# Mutating an antibody Fv against a Rhodospirillales NUDIX hydrolase

The target, a NUDIX hydrolase (residues unprefixed): MLRPRPVEQSCVVPYRMTETGMEFALITSRNTGRWIVPKGTVEPNMTPAASAAKEALEEAGLLGETGTEPLGEYFYSKFGRVYRVEIYPLLVTRELDDWDEKRFRKREWVGAADALFRITETLVQDAIRLLAETDGHIASPPR

The starting Fv (chains H: and L:, each numbered sequentially): VH: QVQLVQSGAEVKKPGESVKVSCKASGYTFTSKAIHWVRQAPGQGLEWMGWIITSNGNPQYNEKFKGRVTITADKSTSTAYMELSSLRSEDTAVYYCARGSLTAHYWGQGTTVTVSS VL: DIQMTQSPSSLSASVGDRVTITCKASQNINSFLAWYQQKPGKAPKLLISSASRLQSGVPSRFSGSGSGTDFTLTISSLQPEDFATYFCQQFRSPPFTFGQGTKVEIK

Computed backbone of the complex, before any changes:
């Protein structure tokens, strides 16, 4: 019997450039109120990047340019199942005042150090570090 | 122009405390973290901790656990580092530095001398 | 804690020499490594972030390479103003530890 394949998930690290520097959008989880990034199961017939962009809209009310290459990936196990999460950058170009999950989640823009303090997932932290140190240029690699 | 201006040199005896200030200007104080780094004479650099200036949350190097307190005052754009129960080996230059992760701007340093 | 070990602790070199300094991390830090230059009596100056990203205003004779645990700072043609002490720092995991430093002296 072949090993079961992991459940495929994807997330985005939403960011914007401001006059004072780069900021990241974080949301609270519905259960514990922990600060997280938008994440969900990769939907059928969607790329992981497109699926993560859809989660950003639904969970955080954020639209923008999602990178086509992941910044990283991580694995976790829960209830005997293995999950694989790919991490994508989202350059936010539009922030909605009203969105699907607004009544369940807070949304807050924070600087890189604050984001690293709140986020506990190491590989999401690495993605934040990478974006902050490159000013987002990873999503648009040099030609 | 980003500037970090630190308080002047201090001479202390073992067992005392020192509080070093770091006045920031030329940027939005709450937009970047402040790091504290020290350097003993002839020695390397040692990261002591940092503070998220927007919410006042510090994180410390465990080496200094219980002796270091880092704070920030948004109204004056000033960060502080207090080191208690001073020992002779705490003699060093203490720097504040600004940056989200790496330190792009540094204060001039504050010499703290601990002697019996 | 992640320990950072620099080699050599000191070196003597002449103007025009190619200088190589290494930094080894006790565990994987990906590319989250910075290099600083410090002259006597002065605060450190950031030269390179993210292992290889040269900071604005830093001469192109400085370059950095490496990933994972092994990193290198290279000065392709040493100039009189480059005699200083150089430090690496990891910024993947607090405490953001420094290497012990490498002093570059005139031969």
């Amino acid at each position: 019997m072949l090993r079961p394949r992991p459940v495929e998930q994807s997330c985005v690290v939403p960011y914007r450039m401001t006059e004072t520097g780069m900021e990241f959008a974080l949301i609270t989880s519905r259960n514990t109120g922990r600060w997280i990034v938008p994440k969900g199961t990769v939907e059928p017939n969607m790329t992981p990047a497109a699926s993560a962009a859809k989660e950003a809209l639904e969970e955080a009310g954020l639209l923008g340019e999602t990178g086509t290459e992941p910044l990283g990936e991580y694995f976790y196990s829960k209830f005997g199942r293995v999950y694989r999460v790919e991490i994508y950058p989202l350059l936010v170009t539009r922030e909605l005042d009203d969105w699907d999950e607004k009544r369940f989640r807070k949304r807050e823009w924070v600087g890189a150090a604050d984001a690293l303090f709140r986020i506990t997932e190491t590989l999401v932290q690495d993605a934040i570090r990478l974006l902050a140190e490159t000013d987002g240029h990873i999503a648009s690699p040099p030609r | 122009q980003v500037q970090l201006v630190q308080s002047g040199a201090e001479v202390k005896k073992p067992g005392e405390s020192v509080k070093v200030s770091c006045k920031a200007s030329g940027y939005t104080f709450t937009s970047k973290a402040i790091h504290w780094v020290r350097q003993a004479p002839g020695q390397g650099l040692e990261w002591m901790g940092w503070i998220i200036t927007s919410n006042g949350n510090p994180q410390y190097n465990e080496k200094f656990k219980g002796r270091v307190t880092i704070t920030a005052d948004k109204s004056t754009s000033t960060a502080y580092m207090e080191l208690s129960s001073l020992r002779s080996e705490d003699t060093a230059v203490y720097y504040c530095a600004r940056g989200s992760l790496t330190a792009h701007y540094w204060g001039q340093g504050t010499t703290v001398t601990v002697s019996s | 804690d992640i320990q950072m070990t620099q080699s050599p602790s000191s070196l003597s070199a002449s103007v025009g020499d190619r200088v190589t300094i290494t930094c080894k991390a006790s565990q994987n830090i990906n590319s989250f490594l910075a290099w600083y230059q410090q002259k006597p009596g002065k605060a450190p100056k950031l030269l390179i972030s993210s292992a290889s990203r040269l900071q604005s205003g830093v001469p192109s004779r400085f370059s950095g390479s490496g990933s994972g645990t092994d990193f290198t700072l290279t000065i392709s043609s040493l100039q009189p103003e480059d005699f200083a002490t150089y430090f690496c720092q990891q910024f993947r995991s607090p405490p953001f530890t420094f290497g012990q430093g490498t002093k570059v002296e005139i031969k």

All structures and outcomes here came from computational prediction rather than measurement, and real binding may differ.

## Variant 1

What happened to predicted binding with L:Arg53→Leu + L:Phe91→Lys was that it fell steeply from the starting level. L:Leu53 gave up the arginine's contact with target Thr134. L:Lys91 kept the backbone hydrogen bond to Arg129 but lost the ring's packing against Glu133. A new hydrogen bond from L:Ser50 to Glu133 apparently could not compensate.

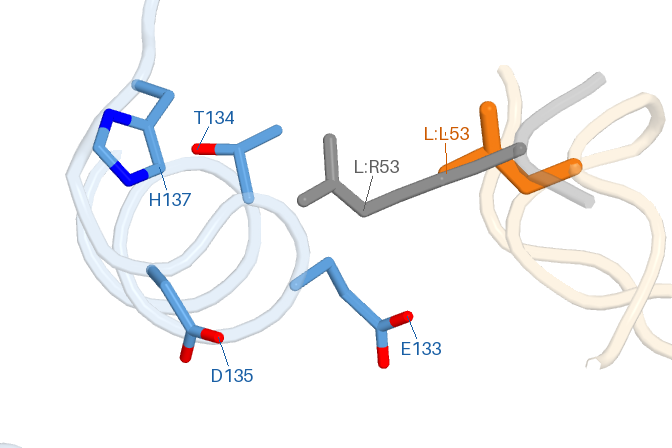
L:Arg53→Leu, with the old side chain gray, the new one orange, and target Glu133, Thr134, Asp135 and His137 blue. These views use one predicted model apiece and draw its polar contacts as dashes; the discussion ignores those that don't recur across predictions.

## Variant 2

H:Ala33→Gly + L:Ser93→Ala greatly weakened predicted affinity. H:33 only grazed Ala113 either way, and L:93 had no stable contact before or after, so the contacts did not explain the drop.

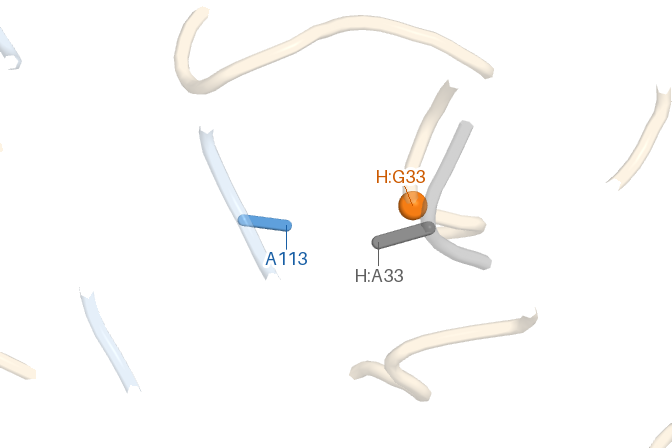
H:Ala33→Gly beside target Ala113.

## Variant 3

With H:Ser31→Ile + L:Ser50→Asn + L:Ser93→Asn, the Fv was expected to bind about as before. H:31 traded Thr20 for Glu23, and both asparagines merely brushed the target. H:Thr102 gained a backbone hydrogen bond to Glu133 and L:Arg53 a salt bridge to Asp135, while L:Phe91 lost its bond to Arg129. These changes may have cancelled out, and the starting design remained the incumbent.

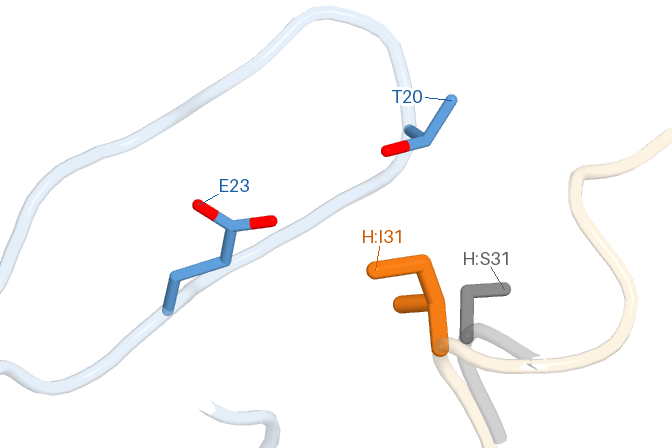
H:Ser31→Ile with target Thr20 and Glu23.

## Variant 4

For H:Leu101→Tyr + L:Arg53→His, the prediction was reduced binding. In CDR-H3, the tyrosine kept leucine's contacts with Leu116, Arg129 and Glu133, reached Ala132, and added hydrogen bonds to Ala112 and Glu133. L:His53 only skimmed Thr134, where arginine had packed. That loss, or the cost of accommodating the ring, may have outweighed the extra contacts.

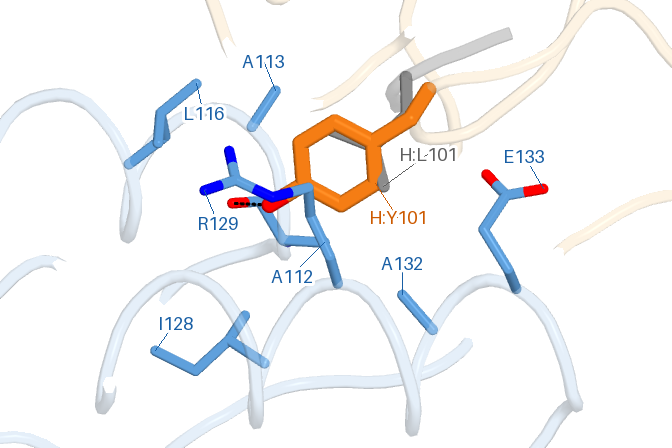
H:Leu101→Tyr among target Ala112, Leu116, Arg129, Ala132 and Glu133.

## Variant 5

When H:Ile52→Leu + H:Asn55→Arg + L:Phe32→Leu entered the incumbent, modelled binding was severely weakened, and the Fv could not be placed reliably. In CDR-H2, H:Ile52 had rested on Ala113, Asp114 and Phe117, and H:Asn55 had hydrogen-bonded to Asp114. In CDR-L1, L:Phe32 had covered Asp126, Arg129 and Leu130. Altered shape at either patch could have been responsible.

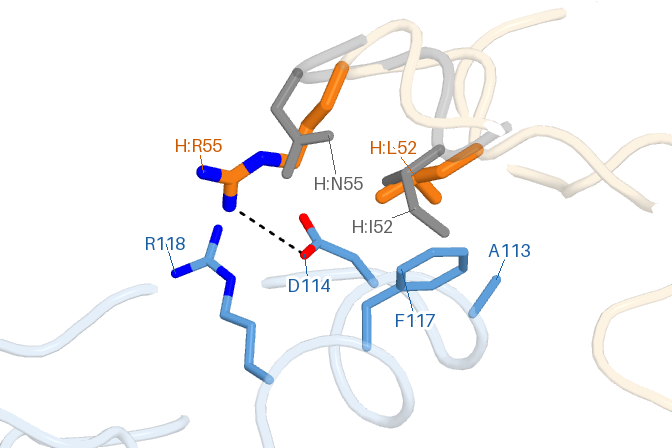
H:Ile52→Leu + H:Asn55→Arg with target Ala113, Asp114, Phe117 and Arg118.

## Variant 6

With H:His104→Lys + L:Ser50→Asn, predicted binding went up, and this became the incumbent. H:104 made no lasting contact as either residue, while L:50 shifted its light touch from Glu133 to Leu130 and Thr134. The benefit was perhaps indirect: H:Thr102 gained a backbone hydrogen bond to Glu133, and L:Arg53 paired with Asp135. Both contacts had also accompanied L:Asn50 in variant 3, without a net gain, so neither mutation could take sole credit.

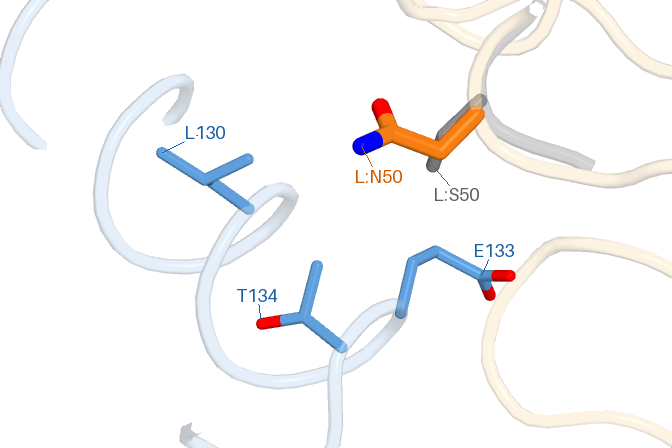
L:Ser50→Asn near target Leu130, Glu133 and Thr134.

## Variant 7

H:Ala33→Ile + L:Phe32→Asn sharply lowered computed affinity and left the binding mode uncertain. A small amide probably could not replace the ring lying across Asp126, Arg129 and Leu130. Isoleucine may also have crowded Ala113, which alanine had just reached.

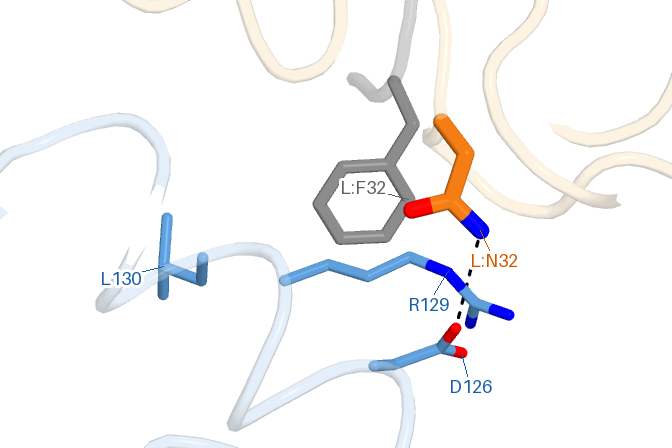
L:Phe32→Asn with target Asp126, Arg129 and Leu130.

## Variant 8

Carrying H:Leu101→Met + L:Ser49→Asp, the Fv was predicted to bind far less readily, and no dependable complex emerged. The framework serine had sat just within reach of Glu133, so aspartate plausibly brought charge repulsion. Flexible methionine may also have fitted Leu116, Arg129 and Glu133 less well than leucine.

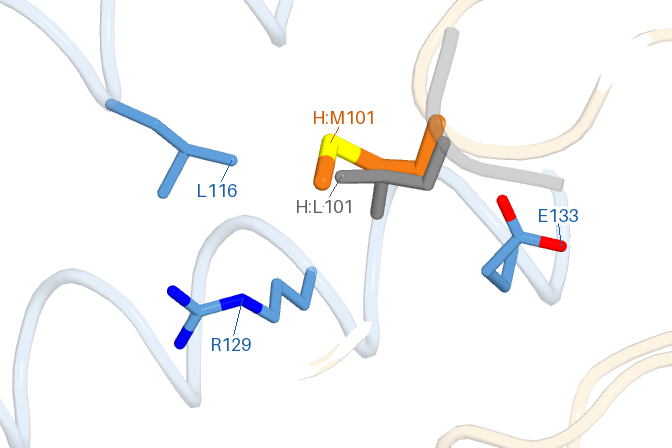
H:Leu101→Met with target Leu116, Arg129 and Glu133.

## Variant 9

For L:Asn30→Gly + L:Phe32→Tyr + L:Phe91→His, the computed verdict was much poorer binding, with no trustworthy geometry. Glycine removed the side chain that had hydrogen-bonded to Asp126, and both rings lying against the Asp126–Glu133 stretch became more polar. Their separate costs could not be resolved.

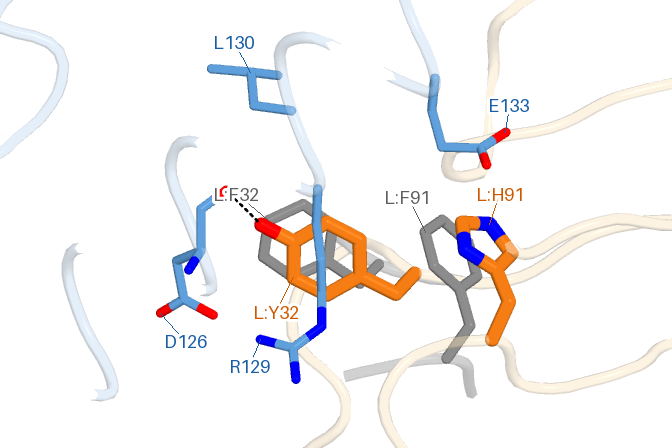
L:Phe32→Tyr + L:Phe91→His with target Asp126, Arg129, Leu130 and Glu133.

## Variant 10

When H:Thr28→Asn + H:Ile52→Lys + L:Ser49→His were introduced, predicted binding was greatly weakened and the docking became unreliable. H:Thr28 had leaned on Thr20, and L:Ser49 had grazed Glu133. One plausible culprit was lysine's charge, placed where isoleucine had met nonpolar Ala113 and Phe117, even with Asp114 nearby.

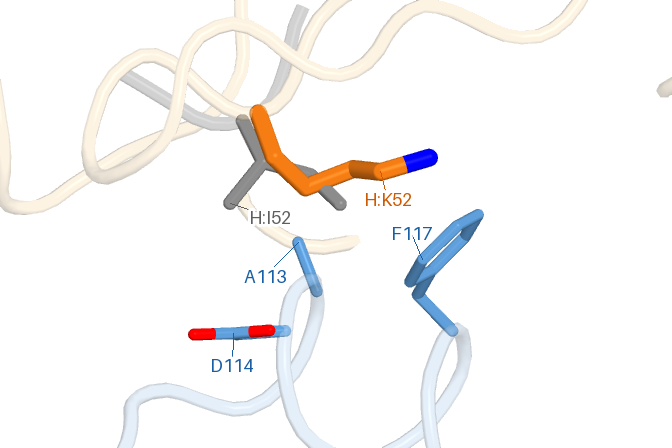
H:Ile52→Lys with target Ala113, Asp114 and Phe117.

## Variant 11

With H:Thr102→Asp + L:Arg92→Gln, expected binding went far down, leaving no convincing arrangement. H:Thr102 had hydrogen-bonded to Glu133, which aspartate would probably repel. In CDR-L3, neutral glutamine could not reproduce arginine's salt bridge to Asp126. Both mutations made the Fv more negative opposite acidic residues.

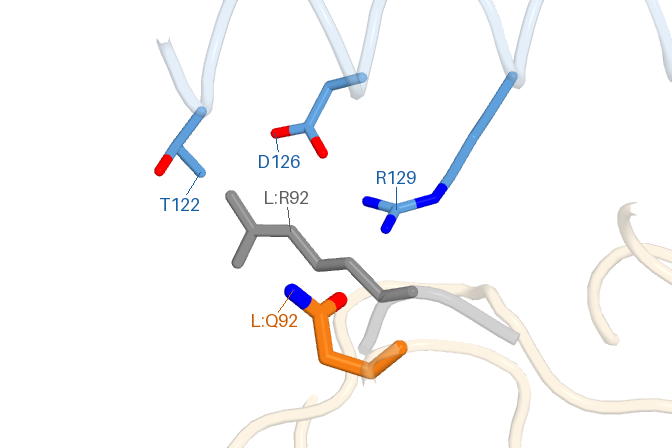
L:Arg92→Gln with target Thr122, Asp126 and Arg129.

## Variant 12

H:Thr102→Tyr + L:Asn30→Arg improved predicted affinity, and both were carried forward. L:Arg30 replaced a hydrogen bond to Asp126 with a salt bridge and packing. H:Tyr102 still packed against and hydrogen-bonded to Glu133, though without threonine's backbone bond, and L:Ser49 and L:Asn50 now engaged that glutamate too. H:Leu101 exchanged Leu116 for Ala132, while L:Arg53 released Thr134 and Asp135. Closer engagement of Asp126 and Glu133 seemed to outweigh those losses.

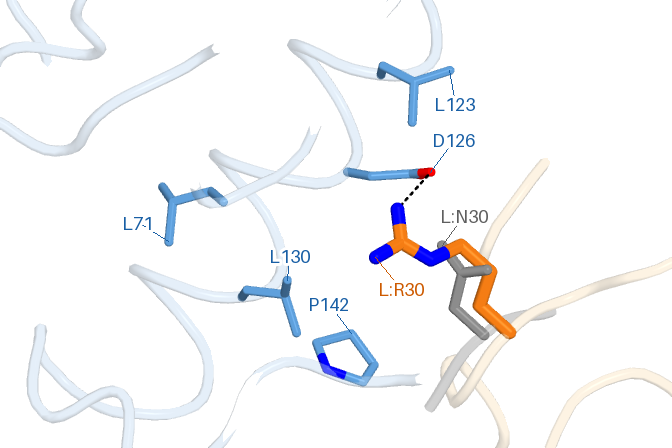
L:Asn30→Arg with target Leu71, Leu123, Asp126, Leu130 and Pro142.

## Variant 13

Given H:Asn57→Glu + H:Leu101→Tyr + L:Arg92→Thr, the Fv was expected to bind much less readily, and its position was unresolved. Threonine could not keep the Asp126 salt bridge, glutamate put a charge where asparagine had touched Phe117, and tyrosine added bulk by Arg129, Ala132 and Glu133. Any of these might have contributed.

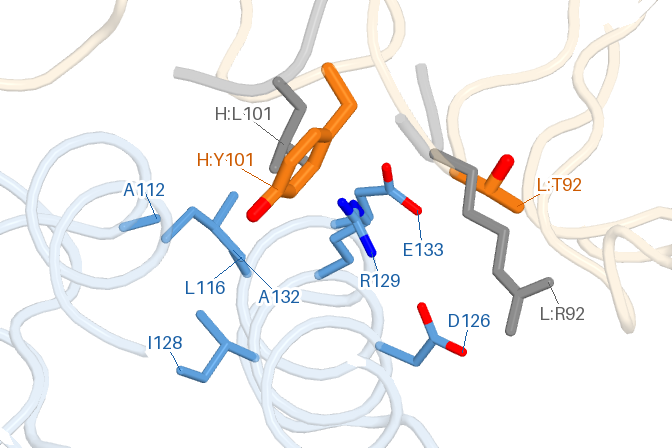
H:Leu101→Tyr + L:Arg92→Thr with target Ala112, Leu116, Asp126, Arg129 and Glu133.

## Variant 14

For L:Arg30→Gly + L:Ser49→Lys, the prediction was heavily reduced binding, without a credible complex. Glycine deleted a salt bridge to Asp126. Lysine offered Glu133 a complementary charge, but may have been too long for the space from which serine had hydrogen-bonded to it.

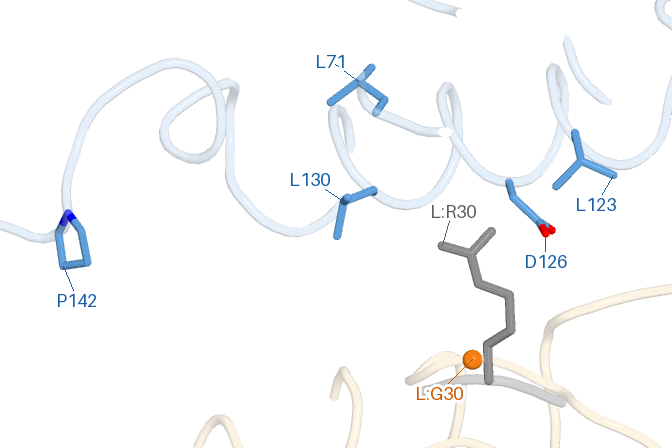
L:Arg30→Gly with target Leu123, Asp126 and Leu130.

## Variant 15

When H:Tyr102→Ile + L:Arg92→Lys went into the incumbent, modelled binding was much weaker. Lysine preserved the Asp126 salt bridge and the backbone bond to Arg129. Isoleucine still packed against Glu133, but tyrosine's hydrogen bond to it vanished, as did the contacts from L:Ser49 and L:Asn50. Backbone bonds from H:101 and H:102 took their place, and H:Leu101 returned from Ala132 to Leu116. This suggested that side-chain contacts to Glu133 mattered, although a cost from lysine could not be excluded.

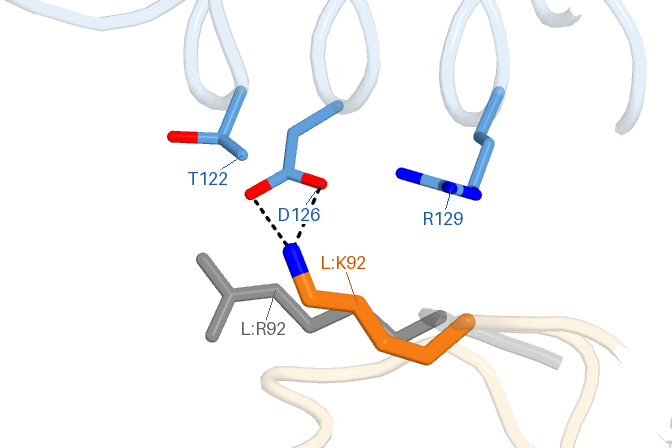
L:Arg92→Lys with target Thr122, Asp126 and Arg129.

## Variant 16

With H:Trp50→Leu + H:Ser100→Glu + L:Gln55→Arg, predicted binding rose, giving a new incumbent. Where serine had hardly reached the target, H:Glu100 hydrogen-bonded to the backbone of Ala112 and Ala113. These residues begin a helix, where exposed amides generally suit a carboxylate. L:Arg55 formed a salt bridge to Glu133 from a previously idle position.

H:50 moved from Ala113 to Phe117. That ring lost H:Asn57 but gained L:Pro94 and L:Phe96, perhaps because the smaller leucine made room. All three mutations looked useful, but none was tested alone.

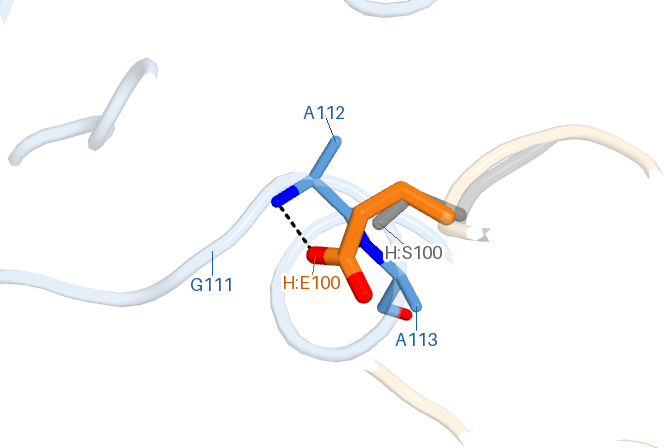
H:Ser100→Glu with target Gly111, Ala112 and Ala113.

## Variant 17

H:Ser31→Ile + H:Leu50→Phe + L:Arg55→Asn cut predicted affinity drastically. L:Asn55 lost the Glu133 salt bridge. H:Phe50 scarcely met Phe117, where H:Asn57 replaced H:Gln59 as a partner. H:Ile31 still touched Thr20, but H:Thr28 no longer did. The lost charge pair and looser fit at Phe117 seemed the likeliest causes.

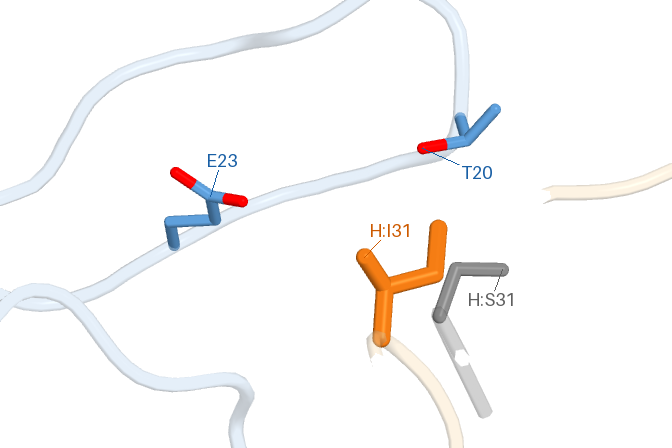
H:Ser31→Ile beside target Thr20 and Glu23.

## The final design and what the predictions favored

Variant 16 was the overall best, predicted to bind far better than the start. It carried H:Trp50→Leu + H:Ser100→Glu + H:Thr102→Tyr + H:His104→Lys + L:Asn30→Arg + L:Ser50→Asn + L:Gln55→Arg.

Its sequence: VH: QVQLVQSGAEVKKPGESVKVSCKASGYTFTSKAIHWVRQAPGQGLEWMGLIITSNGNPQYNEKFKGRVTITADKSTSTAYMELSSLRSEDTAVYYCARGELYAKYWGQGTTVTVSS VL: DIQMTQSPSSLSASVGDRVTITCKASQNIRSFLAWYQQKPGKAPKLLISNASRLRSGVPSRFSGSGSGTDFTLTISSLQPEDFATYFCQQFRSPPFTFGQGTKVEIK

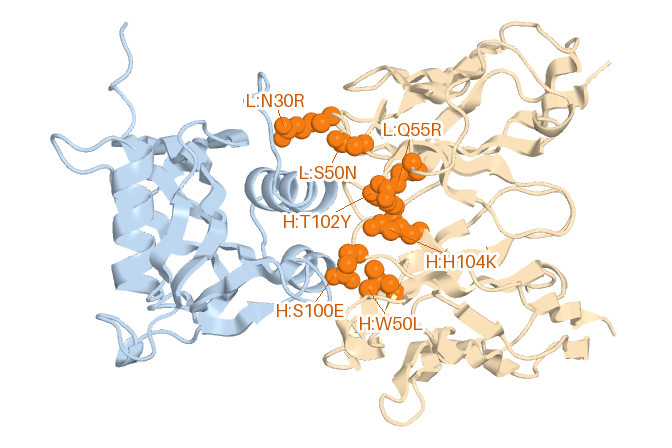
The final complex, with the target pale blue, the binder pale orange, and side chains differing from the start as orange spheres.

The predictions favored positive charges and hydrogen-bond donors around two target acids: arginines at L:30 and L:92 for Asp126, and L:Arg53, L:Arg55, H:Tyr102 and a small L:Ser49 for Glu133. Between those acids, they favored nonpolar packing against Arg129 from L:Phe32, L:Phe91 and H:Leu101. On the other helix, they preferred a carboxylate at H:100 for the Ala112–Ala113 backbone, H:Asn55 for Asp114, and aliphatic side chains at H:52 and H:50 for Ala113 and Phe117.

Because mutations always came in groups, the warnings were tentative. The predictions argued against acids facing Glu133, removing partners of Asp126, replacing the phenylalanines at L:32 and L:91, and placing large rings at H:50 or H:101.